Interviewer: The target is a DUF4488 domain-containing protein from Cytophagales.

Target sequence: MKKTLFIICISLLSTAISYGQGQNDFSGSWMYSVTDTPYGNFYGTIILNKSGETYNGKVVNKAGKQYTLDVLRVKGNRLVFSSNVEETNSIFNCSFKGDSVLATIEVKGDKFLYKLKGKKVSGK

Starting minibinder: NNNKGKTKKEQLEEELAELKQQLAHAKMFLGFGLPSLIDDLFKAMGGTKKAKKALEKLKKKIEKIVKKRIKKLKKKIKKVKKQL

Here is the predicted structure of the unmutated complex.
Amino acid sequence: MKKTLFIICISLLSTAISYGQGQNDFSGSWMYSVTDTPYGNFYGTIILNKSGETYNGKVVNKAGKQYTLDVLRVKGNRLVFSSNVEETNSIFNCSFKGDSVLATIEVKGDKFLYKLKGKKVSGK
Amino acid sequence: NNNKGKTKKEQLEEELAELKQQLAHAKMFLGFGLPSLIDDLFKAMGGTKKAKKALEKLKKKIEKIVKKRIKKLKKKIKKVKKQL
Repeated sequence: MKKTLFIICISLLSTAISYGQGQNDFSGSWMYSVTDTPYGNFYGTIILNKSGETYNGKVVNKAGKQYTLDVLRVKGNRLVFSSNVEETNSIFNCSFKGDSVLATIEVKGDKFLYKLKGKKVSGK
Repeated sequence: NNNKGKTKKEQLEEELAELKQQLAHAKMFLGFGLPSLIDDLFKAMGGTKKAKKALEKLKKKIEKIVKKRIKKLKKKIKKVKKQL
């Protein structure tokens, strides 16, 4: 039973790797902007740290307040995560390409679809 | 408010959706919009210590107003939900 569960977990990881093709590493700090919102532009940083086949990290606002993110899905160049901002669930659907990221943000109870653009912070 | 062709249930559901929208907007403003606005204003005011001090006071005042609005919206949402 335990060995079967372990094999299933390995198979799921292998499937994710095969499906991912070109295996991206989204680790780093990403400066973002969210524009064209009903009440102005938002800026901040998304911090991602690779942990096995997934990530942990934070969404950081311009005042430095950090909101933990929870990864929901990693597939190819795409990363879906949730974060609770001021007790409101937000889902980020990210597409990474090189040092750029584009995302949509769906906020629970909000019909407005937020659009995020981000750039990886040049770190050495 | 008597809307043409709408049931009371439909009117309440529309009101609920609008209130949830306003609540989500207020929370997103509190978490993201306000910090960014304050930073933009700080830069526009030359980034001085006087500007920082004034903007911290302004930020706290706005936060208090928005938090009160959030509480009022939550109460309205609860009332509308009870009517459904």

All structures and binding outcomes here are computed, not measured.

What do A17K and K74L do to the binder?

Designer: The variant is predicted to bind more weakly. Position 17 only grazes target Gly109 as either residue. Leu74, on the binder's second helix, cannot keep lysine's salt bridge to target Glu87, and binder Lys27 also loses its hydrogen bond to target Thr88. Those polar losses are a plausible cause.

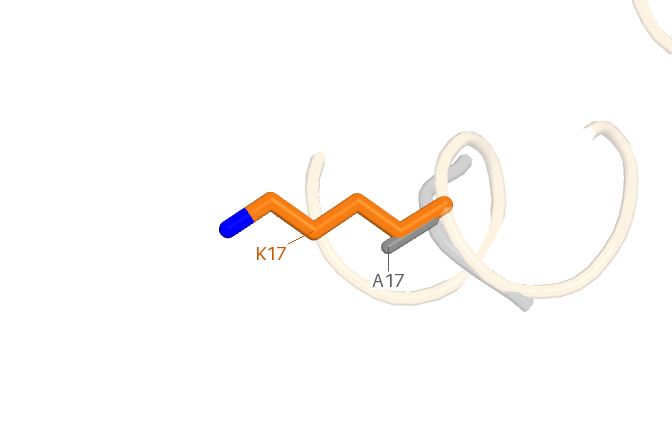
A17K, with the old side chain gray and the new one orange; target residues, blue in close-ups, are too distant to appear here. In every panel, a dashed line is a polar contact in that particular model; only those that persist from model to model count as bonds in the text.

Interviewer: What about H25I with K74Y?

Designer: That pair is computed to be unfavorable. On the first helix, Ile25 still meets target Tyr39 but lacks histidine's hydrogen bond to Asp110. Tyr74 merely brushes target Glu87, so two acidic residues lose partners. Binder Lys27 again loses its bond to target Thr88.

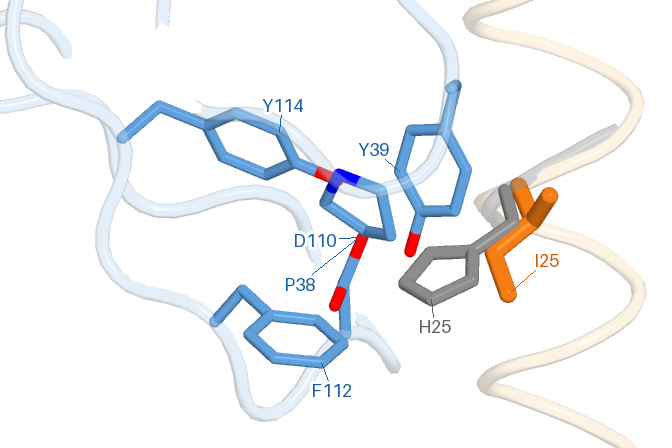
H25I near target Tyr39 and Asp110.

Interviewer: And K20H, A24G and M28R together?

Designer: Predicted binding is far weaker, with no reliable placement of the binder. In the parent, Lys20 skims target Gly109, Ala24 rests against Asp110, and Met28 against Val85 and Val107. A charge beside those valines could be costly, and glycine could loosen the helix, but the effects are not separated.

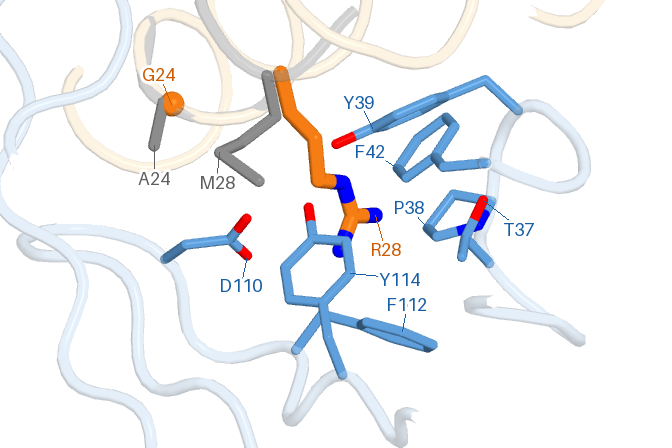
M28R and A24G laid onto the parent's pose, near target Tyr39, Phe42 and Asp110.

Interviewer: How do A24V, P35D and K74G fare?

Designer: They are computed to be strongly unfavorable. Val24 reaches beyond target Asp110 to Thr88, Val107 and Gly109, while Asp35 hydrogen-bonds to Asn61 but loses proline's contact with Lys62. Gly74 gives up the bridge to target Glu87. Hydrogen bonds from binder Gln21 to target Gly109 and binder Lys27 to target Thr88 also vanish, perhaps outweighing the gains.

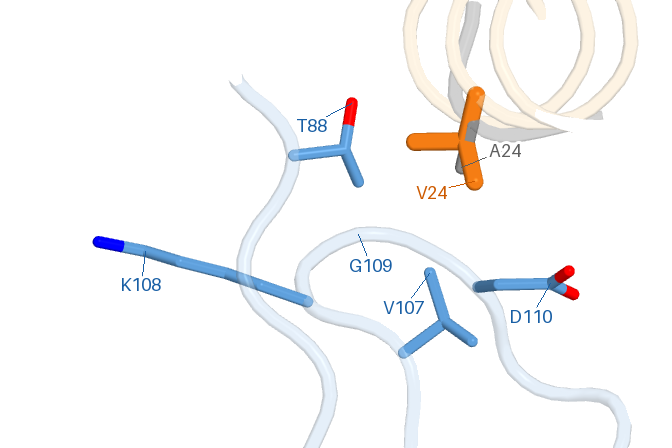
A24V among target Thr88, Val107, Gly109 and Asp110.

Interviewer: What happens with Q21R, A24V and K27Y?

Designer: This variant is predicted to bind more weakly. Gln21's backbone hydrogen bond with target Gly109 disappears, and Arg21 sits near target Lys111, where like charges may repel. Val24 again broadens its contacts, while Tyr27 hydrogen-bonds to target Glu87 instead of Thr88.

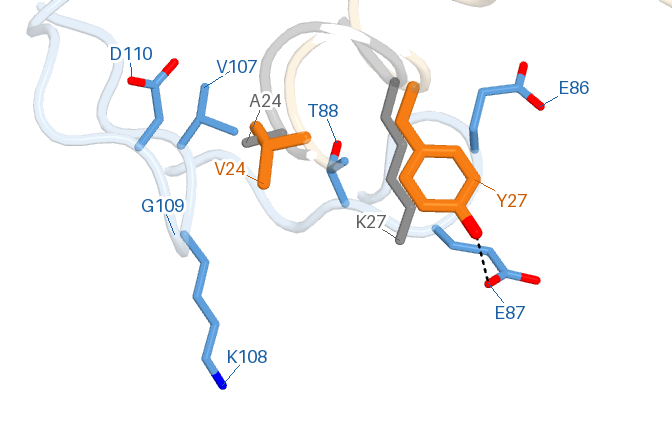
K27Y and A24V near target Glu87, Thr88, Val107 and Asp110.

Interviewer: And K59A alone?

Designer: Predicted binding is essentially unchanged. Lys59, on the second helix, hardly reaches target Ala63, and alanine makes no lasting contact. Binder Asp39 gains a salt bridge to target Lys62 without evident benefit, so the starting design remains the parent.

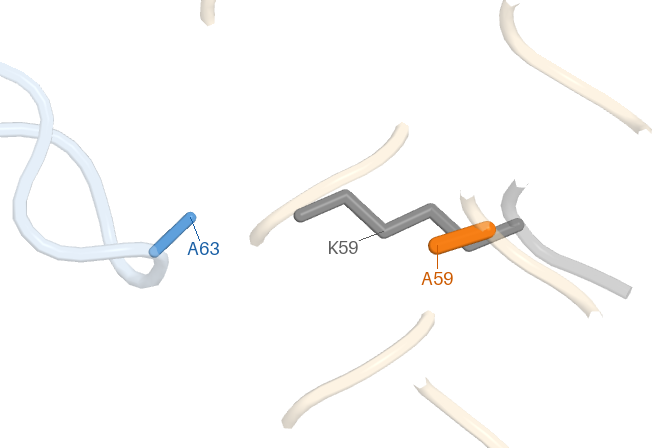
K59A beside target Ala63.

Interviewer: What comes of F29S, F32L and S36P?

Designer: Together they are computed to be very unfavorable, leaving no dependable pose. The parent's Phe29 grazes target Tyr39, its Phe32 nestles among Phe42, Val59, Asn61, Tyr67 and Val85, and its Ser36 hydrogen-bonds to the backbone of target Tyr43. Proline removes that hydroxyl and may distort the helix, though no substitution is isolated here.

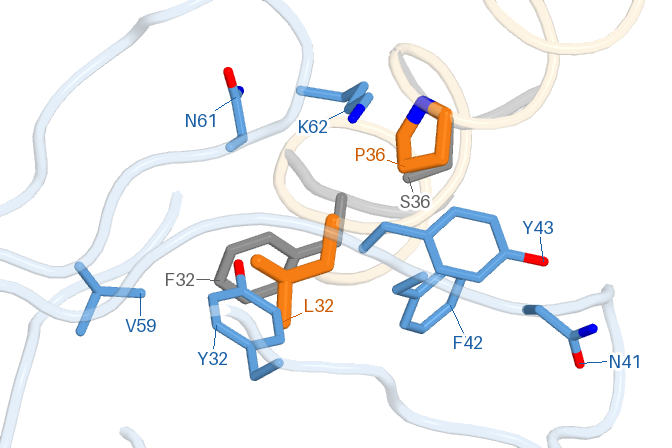
F32L and S36P laid onto the parent's pose, near target Phe42, Tyr43 and Val59.

Interviewer: What does F32Y do?

Designer: It is computed to be neutral and is not kept. Tyr32 retains target Phe42, Val59, Tyr67 and Val85 as neighbors, losing Asn61. This largely hydrophobic patch seems to tolerate a hydroxyl without rewarding it.

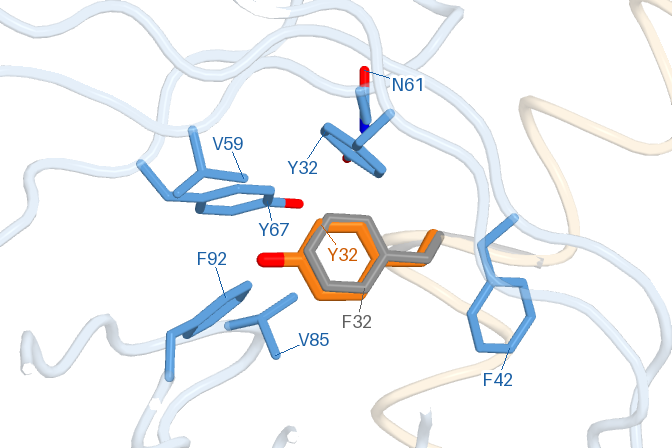
F32Y among target Phe42, Val59, Tyr67 and Val85.

Interviewer: And A17V with D39S?

Designer: The prediction hardly moves, and the parent stays. Position 17 trades a glancing contact with target Gly109 for one with Lys111. Ser39 lies against target Lys62 as aspartate does, suggesting that a negative charge is dispensable there.

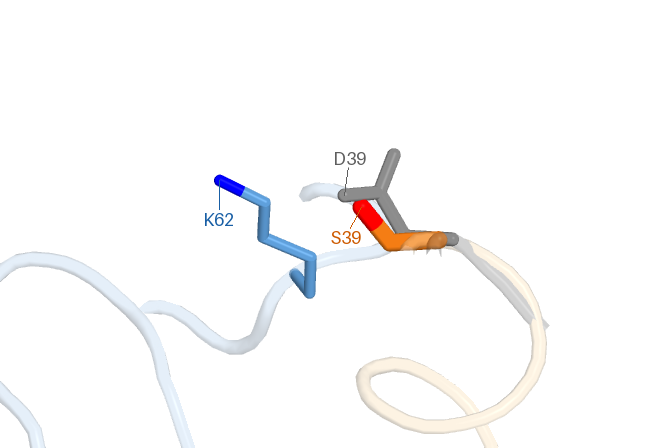
D39S beside target Lys62.

Interviewer: How about A17L with M28A?

Designer: The variant is predicted to bind far more weakly, and its placement is uncertain. Position 17 is peripheral in the parent, so the likelier cause is that alanine cannot fill methionine's space against target Val85 and Val107.

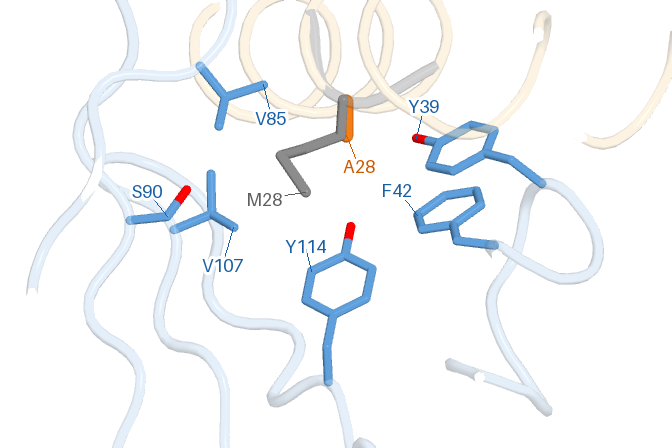
M28A near target Val85 and Val107.

Interviewer: What about S36R and K59N?

Designer: Weaker binding is predicted. Arg36 exchanges serine's hydrogen bond to the target backbone at Tyr43 for bonds at Tyr39 and Asn41, and loses contact with Phe42. Asn59 has no stable partner, and binder Lys27 loses its bond to target Thr88. The new bonds apparently do not compensate.

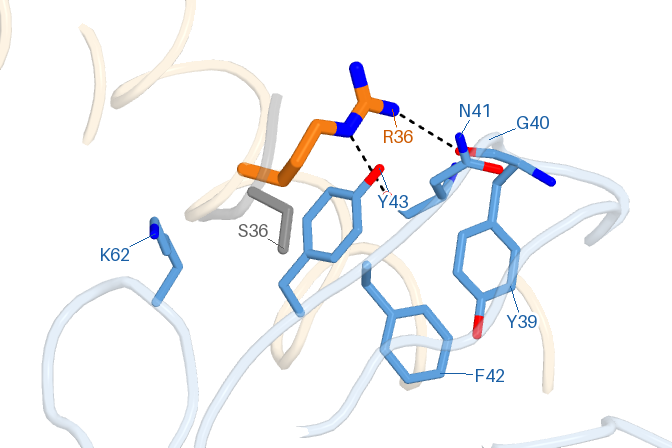
S36R near target Tyr39, Asn41 and Tyr43.

Interviewer: And K20R, K27R and G33A?

Designer: This variant is predicted to bind more tightly and becomes the parent. Arg27 replaces lysine's hydrogen bond to target Thr88 with one to the Glu86 backbone, and forms a salt bridge with Glu87 as binder Lys74 loses its own. Where glycine scarcely reaches target Phe42, Ala33 sets a methyl against Tyr39 and Phe42, and may steady the helix. Position 20 stays marginal, so Arg27, Ala33 or both probably explain the gain.

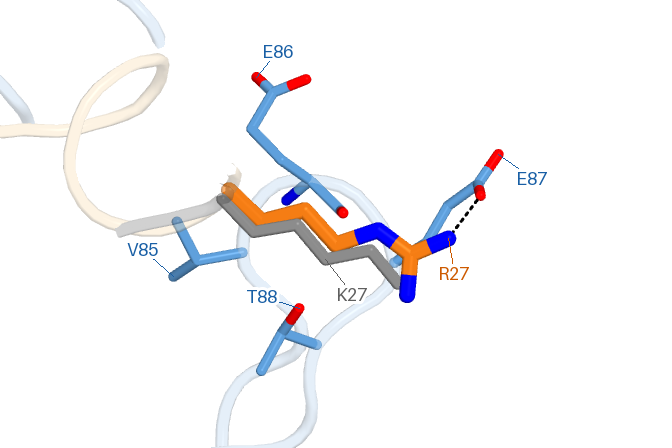
K27R beside target Glu86, Glu87 and Thr88.

Interviewer: What do H25R and L30I do?

Designer: They are computed to be favorable, and both carry forward. Arg25 keeps histidine's contacts with target Pro38 and Tyr39 and turns the hydrogen bond to Asp110 into a salt bridge, a natural match for that acidic side chain. Ile30 rests against target Glu86, which leucine only skims in the parent. Binder Met28 also gains target Thr88, while Arg27 loses its backbone bond to target Glu86. Neither substitution can take sole credit.

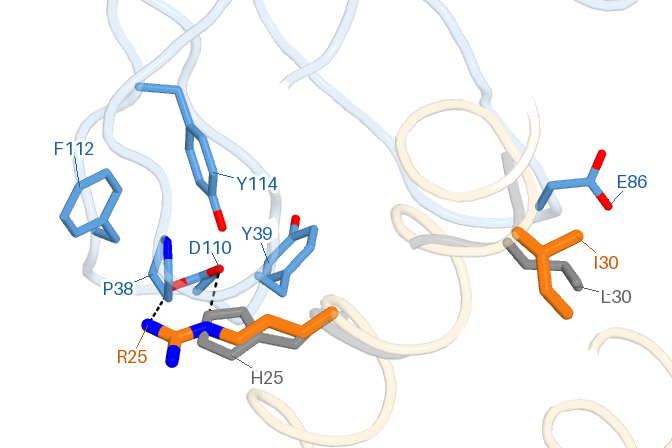
H25R and L30I with target Pro38, Tyr39, Glu86 and Asp110.

Interviewer: How do R27W and M28F fare?

Designer: Much weaker binding is predicted. Trp27 covers the same target residues as arginine but cannot form the salt bridge to Glu87. Phe28 keeps target Val107 but trades Tyr39, Val85 and Thr88 for Phe42 and Tyr114. Both charge pairing and fit may suffer.

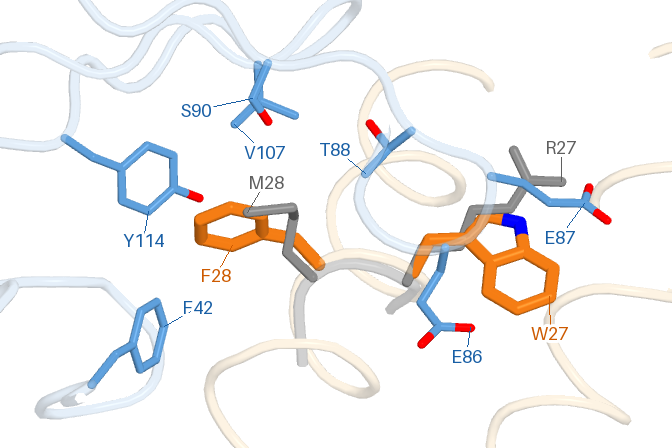
M28F and R27W near target Phe42, Glu87, Val107 and Tyr114.

Interviewer: And M28F with S36T?

Designer: This too is computed to be strongly unfavorable. Phe28 loses target Val85, Thr88 and Val107, and Thr36 touches Phe42 and Tyr43 without serine's bond to the target backbone. Both Phe28 variants also separate binder Arg25 from target Pro38. A rigid ring probably fits less well than flexible methionine, although M28F never appears alone.

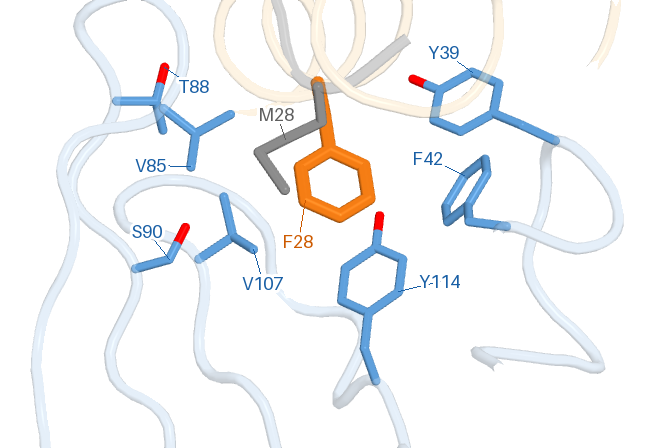
M28F among target Tyr39, Phe42, Val85 and Tyr114.

Interviewer: What about F32L by itself?

Designer: It is predicted to bind more tightly, making it the new parent. Leu32 keeps target Phe42 and Val85 while giving up Val59, Asn61 and Tyr67, so the contacts do not explain the gain. The result suggests that the earlier loss with F29S and S36P comes from one or both of those, though the parent differs.

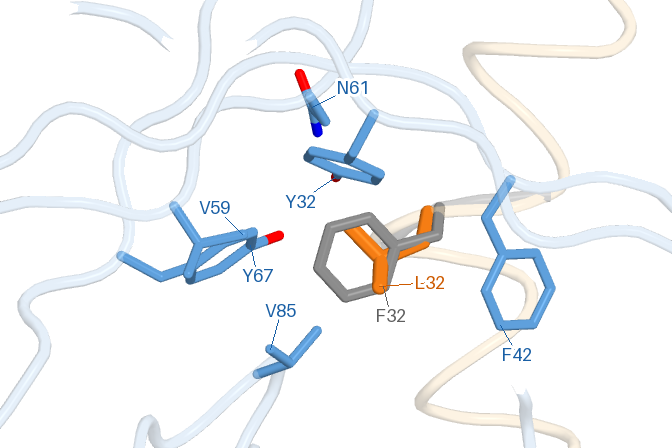
F32L near target Phe42, Val59, Tyr67 and Val85.

Interviewer: What happens with Q21M, F29M and P35Q?

Designer: The combination is computed to be highly unfavorable. Met21 stays against target Gly109 and Asp110 but loses Gln21's hydrogen bonds to the backbones of Gly109 and Lys111. Met29 retains target Tyr39, while Gln35 loses proline's contact with Asn61. The missing hydrogen bonds may well contribute.

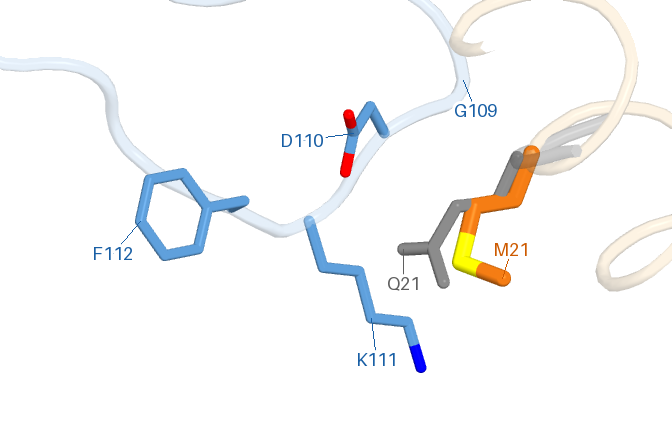
Q21M beside target Gly109, Asp110 and Lys111.

Interviewer: And Q21L, R25N and P35R?

Designer: That variant is predicted to bind far more weakly, with no trustworthy pose. Leucine's side chain cannot hydrogen-bond to target Lys111, asparagine cannot form the salt bridge to Asp110, and Arg35 would bring positive charge near target Lys62. Any of these could matter.

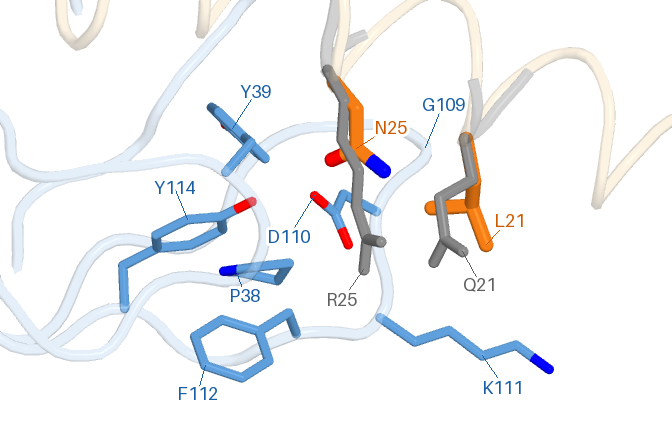
R25N and Q21L laid onto the parent's pose, near target Tyr39, Asp110 and Lys111.

Interviewer: Which design comes out best overall?

Designer: The one carrying K20R, H25R, K27R, L30I, F32L and G33A. It is predicted to bind far more tightly than the start, with a confidently modelled interface.

Final sequence: NNNKGKTKKEQLEEELAELRQQLARARMFIGLALPSLIDDLFKAMGGTKKAKKALEKLKKKIEKIVKKRIKKLKKKIKKVKKQL

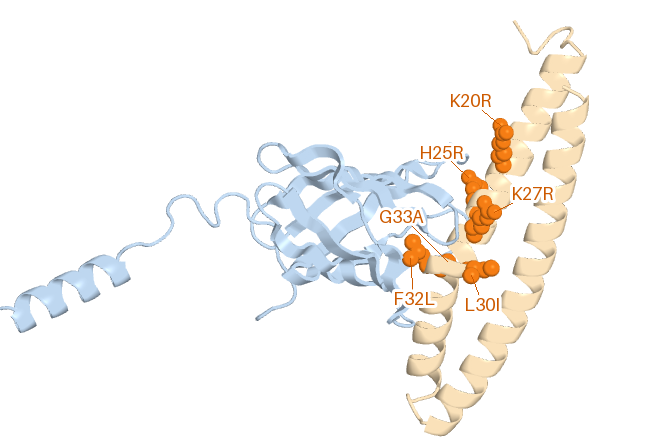
The final complex, with the target pale blue, the binder pale orange and the side chains that differ from the start as orange spheres.

Interviewer: What does this target want from a binder?

Designer: The predictions favor a first helix with a hydrophobic center and charged partners for the target's acidic loops. Binder Met28 and Leu32 supply aliphatic side chains for the patch around target Phe42, Val85 and Val107, with Phe29 and small Ala33 against target Tyr39. Binder Arg25 and Arg27 pair with target Asp110 and Glu87, and binder Ile30 rests on Glu86, though each arrives alongside other substitutions. At the edges, binder Gln21 and Ser36 hydrogen-bond to the target backbone, and Pro35 fits against target Asn61 through Ala63.

The predictions disfavor variants that make position 28 charged, tiny or aromatic, replace Gln21, Ala24, Pro35 or Ser36, or leave target Glu87 or Asp110 without a polar partner. These warnings all come from combined substitutions, so each is an inference.